Nanobody mutations against a lumazine-binding protein

A tryptophan on a helix of the target was the landmark of this site, with an aspartate two turns away and a loop and short strand alongside. The target was a lumazine-binding protein from Oxalobacteraceae, and the binder was a nanobody, numbered sequentially along its chain. All structures and binding effects described here were computed, and none was measured.

Target sequence: MGSEKLAVKDRQEILHIIDNYFQGIWEGDVAVLQSCFHPDTELFGEVRGQPYRKHLADYLDGVAARKSPQAAGEECRMRIVSIDVSHTVAMAKVSVPILGFNYVDYLSLVKLDEGWRIVSKVLSDVPA

Starting nanobody: EVQLVESGGGLVQAGGSLRLSCVASGIDISLHMMAWYRQPPGNERDWVATIGLTWTGYADSVKGRFTVSRDNAKNTLYLQMNSLEPEDTATYYCWDSMTDIWGQGTLVTVSS

Modelled complex:
């Protein structure tokens, strides 16, 4: 009961974080996006054959500088593929098709004193 | 078994209103990002509206006229459609982003 009830609560909190993540991306809302992440988050991956590496602040600057999917009149087709929660750590795989890219993000999360936060984003622009 | 069932479609005059319902069974959708899509006759399926936990988004063609909402006590997603135009004629589908499940659709016909 206690262990299962805590796992349900943790999953619900992670769903709220991912919901805010999607909102921040679609609207281009830097403050909402920043609230999802630990300040020291690192982003790694590959986009169209090029290595991708950014500190969180650089990523957020990029979001602020680009036209948001909402402003571009795009469909909102983001979805959660899976969430795996183990005690105080979690992994979420999400699909983020925006701005001509078909991103897949692997988001690593940890449970901190202030709640769950994303600490790593590993991503690629994958073929559909 | 997870199911989404749309209802509330029908024939309506231009300028009229309809409210569509999407009842979920087999899952609790209160914490799910959900959406409405529509497929006009002979055309591809188009996105209409999305509802997250704390936010909503709308296609430009329906903004200001359509409102997506949910009633968690009834496990139901709604689409309120006002100021309907003949171009809104389509089969309307609800979609759950968490399960990637679609409903069977409900037909809306808007006559001029």
């Amino acid at each position: 009961m206690g262990s299962e009830k805590l796992a349900v609560k943790d999953r619900q909190e992670i769903l709220h974080i991912i919901d805010n993540y999607f909102q921040g991306i679609w609207e281009g809302d830097v403050a909402v996006l920043q609230s999802c992440f630990h300040p020291d988050t690192e982003l790694f991956g590959e986009v169209r054959g090029q290595p991708y590496r950014k500190h969180l602040a650089d990523y957020l600057d990029g979001v602020a500088a680009r036209k948001s999917p909402q402003a571009a009149g795009e469909e909102c087709r983001m979805r959660i593929v899976s969430i795996d929660v183990s005690h105080t750590v979690a992994m979420a795989k999400v699909s983020v098709p925006i701005l001509g890219f078909n991103y897949v993000d692997y988001l690593s999360l940890v449970k901190l004193d202030e709640g769950w936060r994303i600490v790593s984003k590993v991503l690629s622009d994958v073929p559909a | 078994e997870v199911q989404l069932v749309e209802s509330g479609g029908g024939l309506v005059q231009a300028g009229g209103s309809l409210r569509l319902s999407c009842v979920a069974s087999g899952i609790d959708i209160s914490l799910h990002m959900m959406a409405w899509y529509r497929q006009p006759p002979g055309n591809e399926r188009d996105w209409v509206a999305t509802i997250g936990l704390t936010w909503t988004g709308y296609a430009d063609s329906v903004k200001g006229r359509f409102t997506v909402s949910r009633d968690n006590a009834k496990n139901t997603l709604y689409l309120q459609m006002n100021s309907l135009e003949p171009e809104d004629t389509a089969t309307y589908y609800c979609w759950d982003s968490m399960t990637d499940i679609w409903g069977q659709g409900t037909l809306v016909t808007v006559s001029s």

At the start, the binder's CDR1 and CDR2 covered the target's helical face, from Gln12 through Asp19 to Trp26. Framework Trp47 reached the target loop at Glu75 and Cys76, and CDR3 lay along Arg79 and Ile80. Each mutant was compared with its parent, the best design up to that point.

It seemed from the prediction that L31F, M33K and G57A together lowered affinity. In CDR1, Leu31 had rested against the target's Gln12 and Leu15, and Met33 against Phe22 and Met78, while CDR2 Gly57 made no steady contact. The mutant could not be placed reliably. A charged lysine in that greasy patch was a plausible cause, though it was not tested alone.

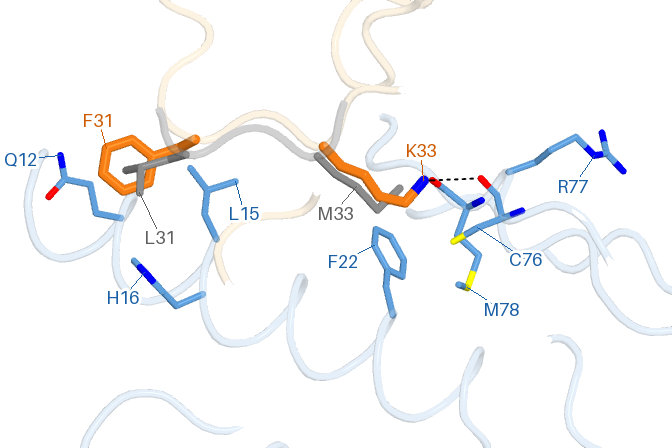
M33K and L31F near target Gln12, Leu15, Phe22 and Met78, with old side chains gray, new ones orange and target residues blue. Dashes in these pictures mark polar contacts in a single prediction; the discussion ignores those that don't recur across predictions.

The L31V, L53Y and D100N mutant was predicted to bind far worse. CDR2 Leu53 had lain against the target's His16 and Asp19, its backbone hydrogen-bonded to the latter, and CDR3 Asp100 had touched Arg79. No dependable complex emerged, so the three effects could not be separated.

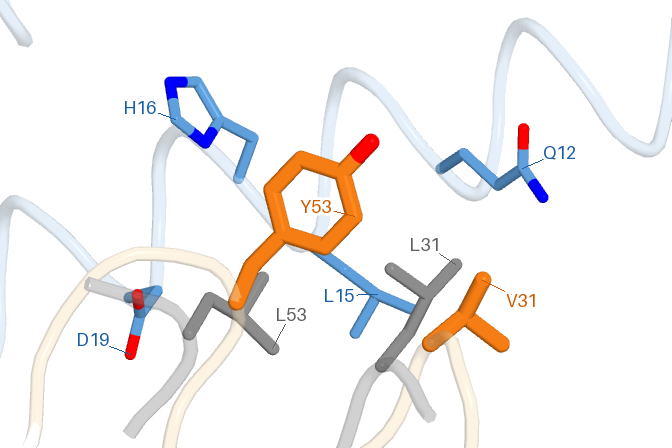
L53Y and L31V near target Gln12, Leu15, His16 and Asp19.

With T99E and D100N introduced in CDR3, predicted affinity rose. Position 99 still made no steady contact, and Asn100 met the target's Arg79 as the aspartate had, suggesting that a negative charge was unnecessary there. In CDR2, Thr54 gained hydrogen bonds to the target's Asp19. Neither mutation could be credited alone, and both passed into the new parent.

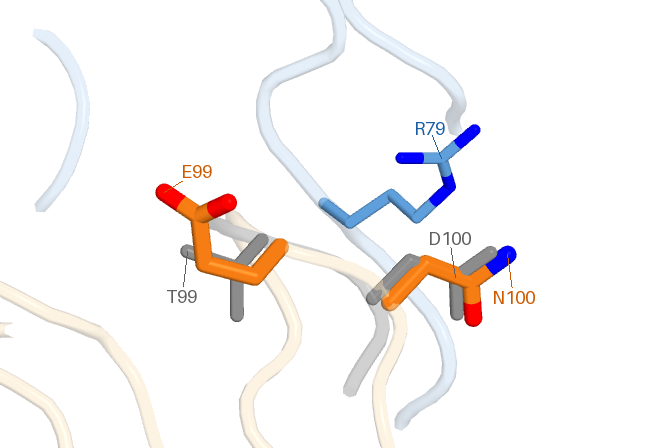
D100N and T99E, shown with target Arg79.

The L53I and G57H mutant was expected to bind much more weakly than its parent. Ile53 kept the target's His16 and Asp19 but lost a contact the parent's leucine made with Leu15. His57 reached Trp26 and hydrogen-bonded to Glu27, while the binder's Trp55 gained contact with Asp19 but came away from Phe22 and Trp26. The new bond may have cost more valuable aromatic packing.

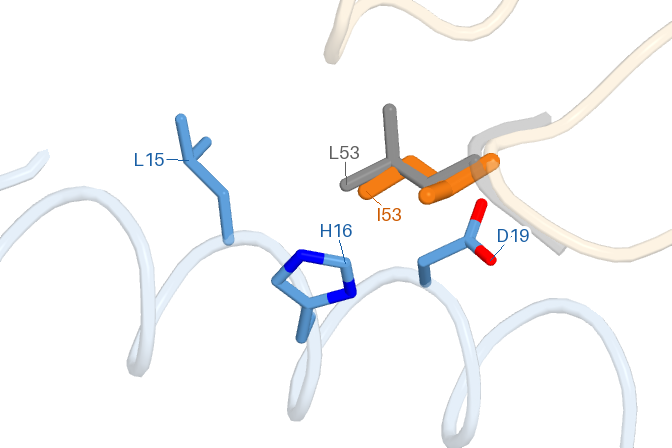
L53I beside target Leu15, His16 and Asp19.

L31I alone appeared to leave modelled affinity far lower. Leucine had fitted against the target's Gln12 and Leu15, but its isomer gave no trustworthy binding arrangement. Since the two are similarly hydrophobic, shape was the likelier problem: isoleucine, like the valine tried earlier, branches next to the backbone.

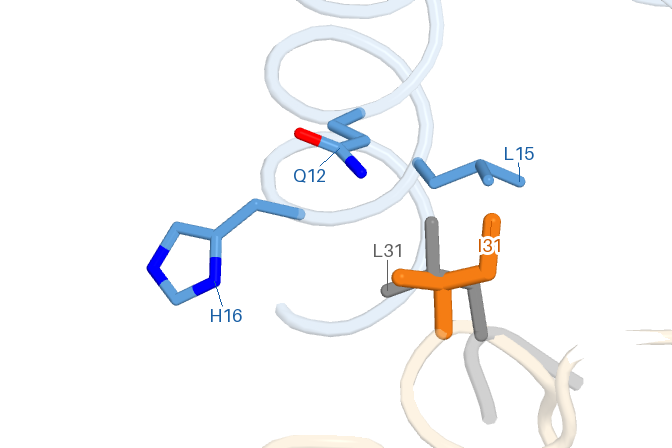
L31I beside target Gln12, Leu15 and His16.

For the L31F, M98V and E99H mutant, the prediction was better binding. Phe31 retained the target's Gln12 and Leu15. In CDR3, Val98 kept Leu15 but gave up methionine's contact with Ile80, and His99 made no steady contact. The hydrogen bonds from the binder's Thr54 to Asp19 disappeared, as did one from Trp55 to that residue's backbone, so the contacts did not explain the gain. All three mutations were carried forward.

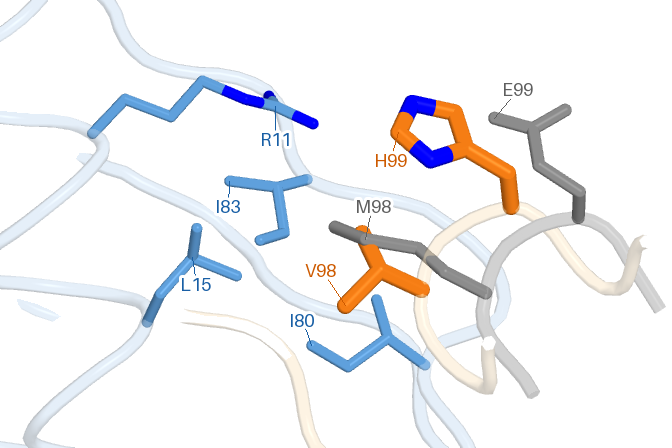
M98V and E99H, shown with target Arg11, Leu15, Ile80 and Ile83.

With G57A introduced by itself, computed affinity rose. Glycine had only grazed the target's Trp26, whereas alanine settled against it. A methyl group probably filled a small gap beside the ring without the crowding that histidine may have caused. Ala57 joined the parent, and now seemed an unlikely culprit in the first mutant.

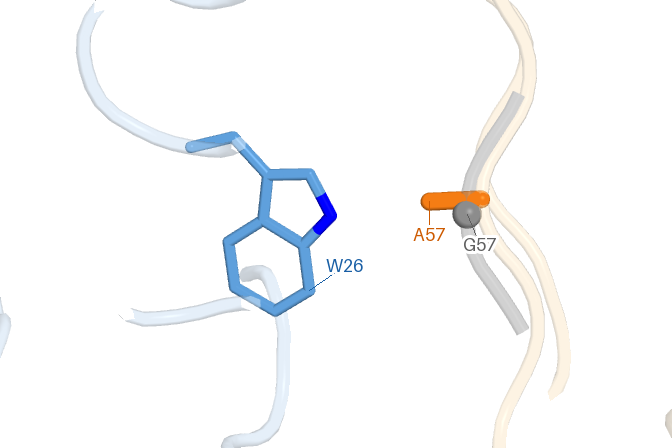
G57A beside target Trp26.

One would have expected the W55L and S97Y mutant to bind far more weakly. Trp55 had hydrogen-bonded to the target's Asp19 while spanning Phe22, Gln23, Trp26 and Cys76. CDR3 Ser97 had touched Arg79 and shared a backbone hydrogen bond with Ile80. The mutant's position on the target was uncertain. Leucine lacks the indole's breadth and donor nitrogen, and tyrosine may have crowded the strand.

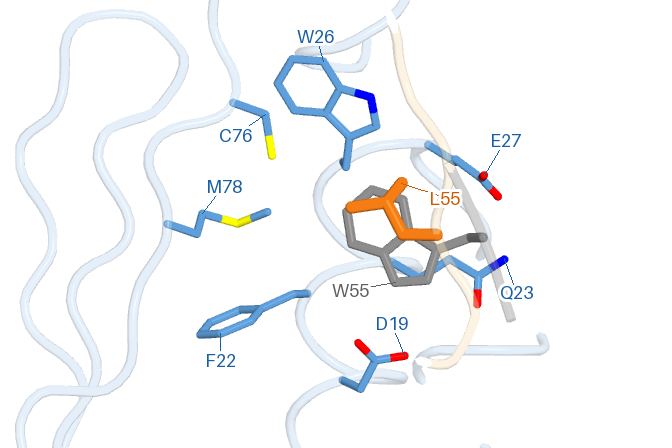
W55L laid onto the parent's pose, near target Asp19, Phe22, Gln23, Trp26 and Cys76.

N100Y seemed to leave predicted affinity much lower. Asparagine had touched only the target's Arg79, whereas tyrosine also reached Ile80 and Val81 and hydrogen-bonded to the backbone from Ile80 to Ser82. These contacts did not account for the loss, and a larger footprint was evidently no guarantee of improvement.

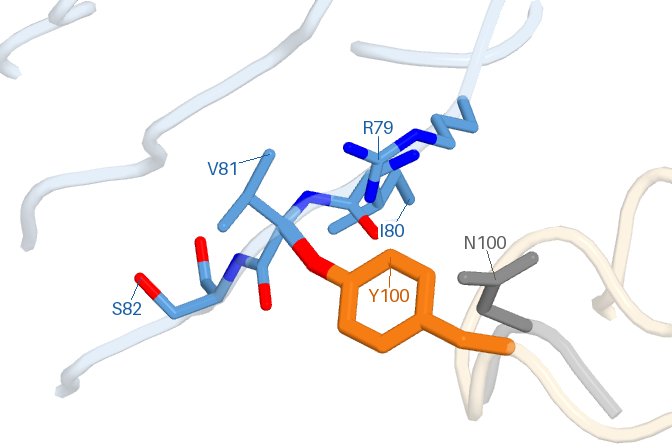
N100Y beside target Arg79, Ile80, Val81 and Ser82.

The L53F and S97Q mutant came out as a weaker binder in the modelling. Phe53 preserved leucine's contacts with the target's His16 and Asp19, but Gln97 lost the backbone bond to Ile80 and only skimmed the strand. The binder's Phe31 also left Leu15, and Asn100 left Arg79, which suggested a loosening across CDR1 and CDR3.

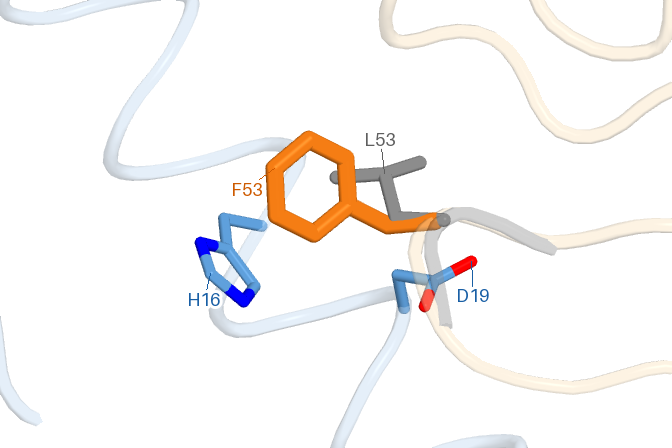
L53F beside target His16 and Asp19.

With F31N, L53P and N100H introduced, predicted affinity fell sharply. The parent's residues had met the target at Gln12 and Leu15, at His16 and Asp19, and at Arg79, respectively, but the mutant found no convincing placement. Asparagine removed a hydrophobic ring, and proline has no backbone NH to offer Asp19. Either could have contributed.

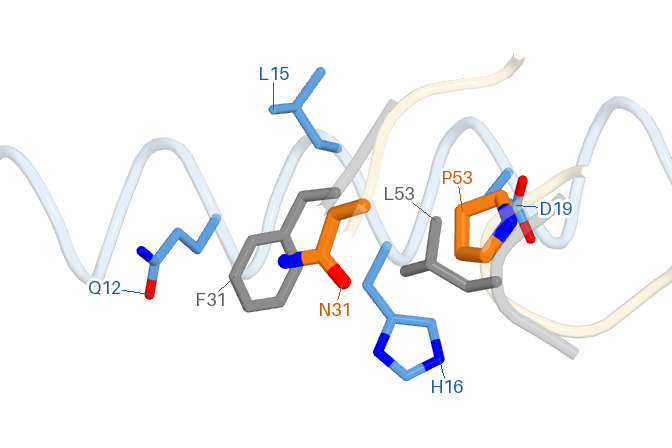
L53P and F31N laid onto the parent's pose, near target Gln12, Leu15, His16 and Asp19.

Much weaker binding was expected of the F31H, T50D and T54E mutant. Besides making position 31 more polar, it replaced CDR2 Thr50, which touched the target's Cys76, and Thr54, which brushed Asp19, Asn20 and Gln23. Its complex could not be modelled with confidence. Repulsion between the added carboxylates and an already acidic site was one possible reason.

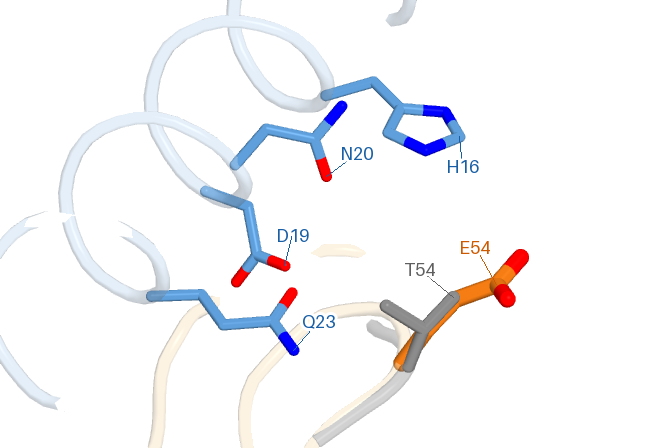
T54E laid onto the parent's pose, near target His16, Asp19, Asn20 and Gln23.

It appeared that W55F and N100D lowered computed affinity. Phe55 covered the same target residues as tryptophan but could bond to Asp19 only through its backbone. Asp100 lost the target's Arg79 despite their opposite charges, and the binder's Trp95 lost it too. New hydrogen bonds from framework Tyr37 to Glu75 and from Thr50 to the Cys76 backbone apparently did not compensate.

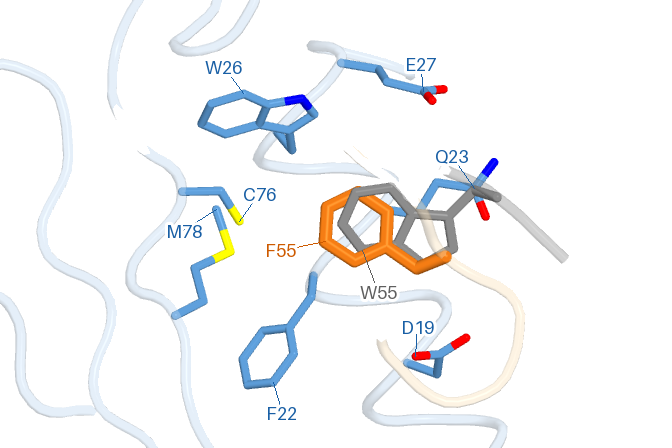
W55F near target Asp19, Phe22, Gln23, Trp26 and Cys76.

The forecast for the H32Y, L53Y and S97Q mutant was far poorer binding. CDR1 Tyr32 met the target's Leu15 more fully than histidine had, and Tyr53 kept His16 and Asp19. Gln97 traded the backbone bond with Ile80 for a hydrogen bond to the Met78 backbone, and the binder's Asn100 left Arg79. Both mutants carrying Gln97 thus lost the same grip on the strand, though both also had a ring at position 53.

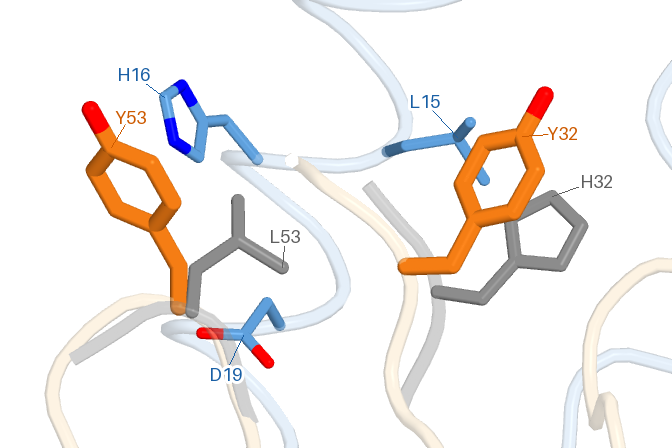
L53Y and H32Y near target Leu15, His16 and Asp19.

With F31Q, T50I and A57D introduced, modelled affinity dropped steeply. These positions had faced the target's Gln12 and Leu15, Cys76, and Trp26, respectively, and no reliable complex remained. Aspartate was probably a poor replacement for a methyl beside Trp26, with the target's Glu27 nearby, but the other mutations could have shared the blame.

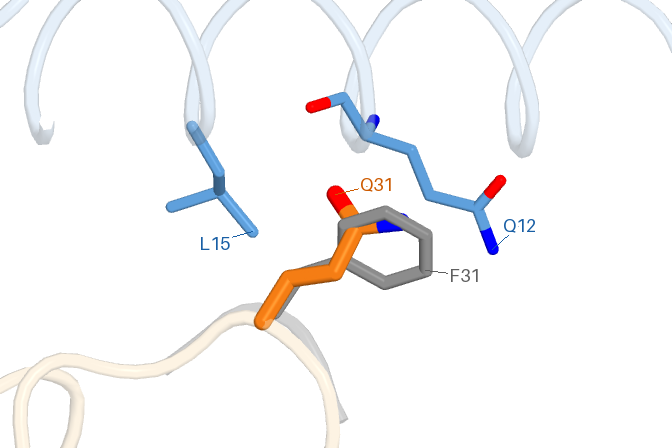
F31Q laid onto the parent's pose, near target Gln12 and Leu15.

The V98F and N100S mutant was expected to bind less tightly than the parent. Val98 had only lightly touched the target's Arg11, Leu15 and Ile80, whereas phenylalanine lay against Arg11, Ile80, Ser82 and Ile83. Ser100 hydrogen-bonded to Arg79. The new contacts looked favorable and left the decline unexplained.

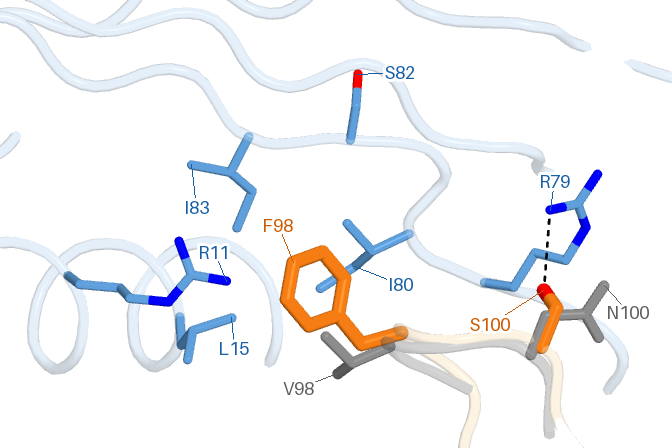
V98F and N100S near target Arg11, Arg79, Ile80, Ser82 and Ile83.

L53V, W55F and N100L seemed to leave predicted affinity far lower. Val53 kept the target's His16 and Asp19, and Leu100 kept Arg79. Phe55 exchanged Phe22 for Met78 and again lacked the indole's bond to Asp19, although the binder's Thr54 gained a backbone bond there. The smaller side chains at 53 and 55 may have covered the helix less well.

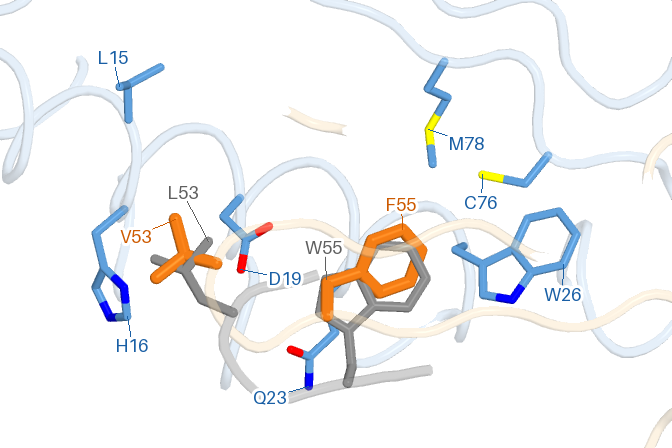
W55F and L53V near target His16, Asp19, Gln23, Trp26 and Met78.

The best design overall was the parent established by G57A. It carried L31F, G57A, M98V, T99H and D100N, had a confidently modelled interface, and was predicted to bind far better than the starting nanobody.

Final nanobody: EVQLVESGGGLVQAGGSLRLSCVASGIDISFHMMAWYRQPPGNERDWVATIGLTWTAYADSVKGRFTVSRDNAKNTLYLQMNSLEPEDTATYYCWDSVHNIWGQGTLVTVSS

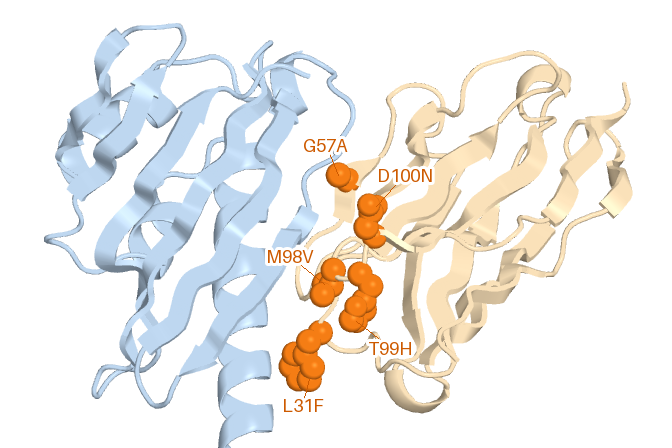
The final complex, with the target pale blue, the binder pale orange and side chains that differ from the start as orange spheres.

On the target's helical face, the predictions favored tryptophan at binder position 55, bonded to Asp19 and spread across Phe22 and Trp26, with alanine at 57 and leucine at 53. Position 31 appeared to suit phenylalanine or leucine against Gln12 and Leu15. Met33 supplied hydrophobic contact with Phe22 and Met78, while Trp47 and Thr50 covered Cys76. Along the strand, the favored arrangement was Ser97 paired with the Ile80 backbone, and Trp95 and a compact, neutral Asn100 against Arg79.

The predictions argued against branching next to the backbone or polar side chains at 31, added acidic residues in CDR2, and extra bulk at 97 and 100, even where it brought new contacts. Only alanine at 57 and the penalties for Ile31 and Tyr100 rested on single mutations, and the other preferences were inferred from combinations or from the modelled contacts.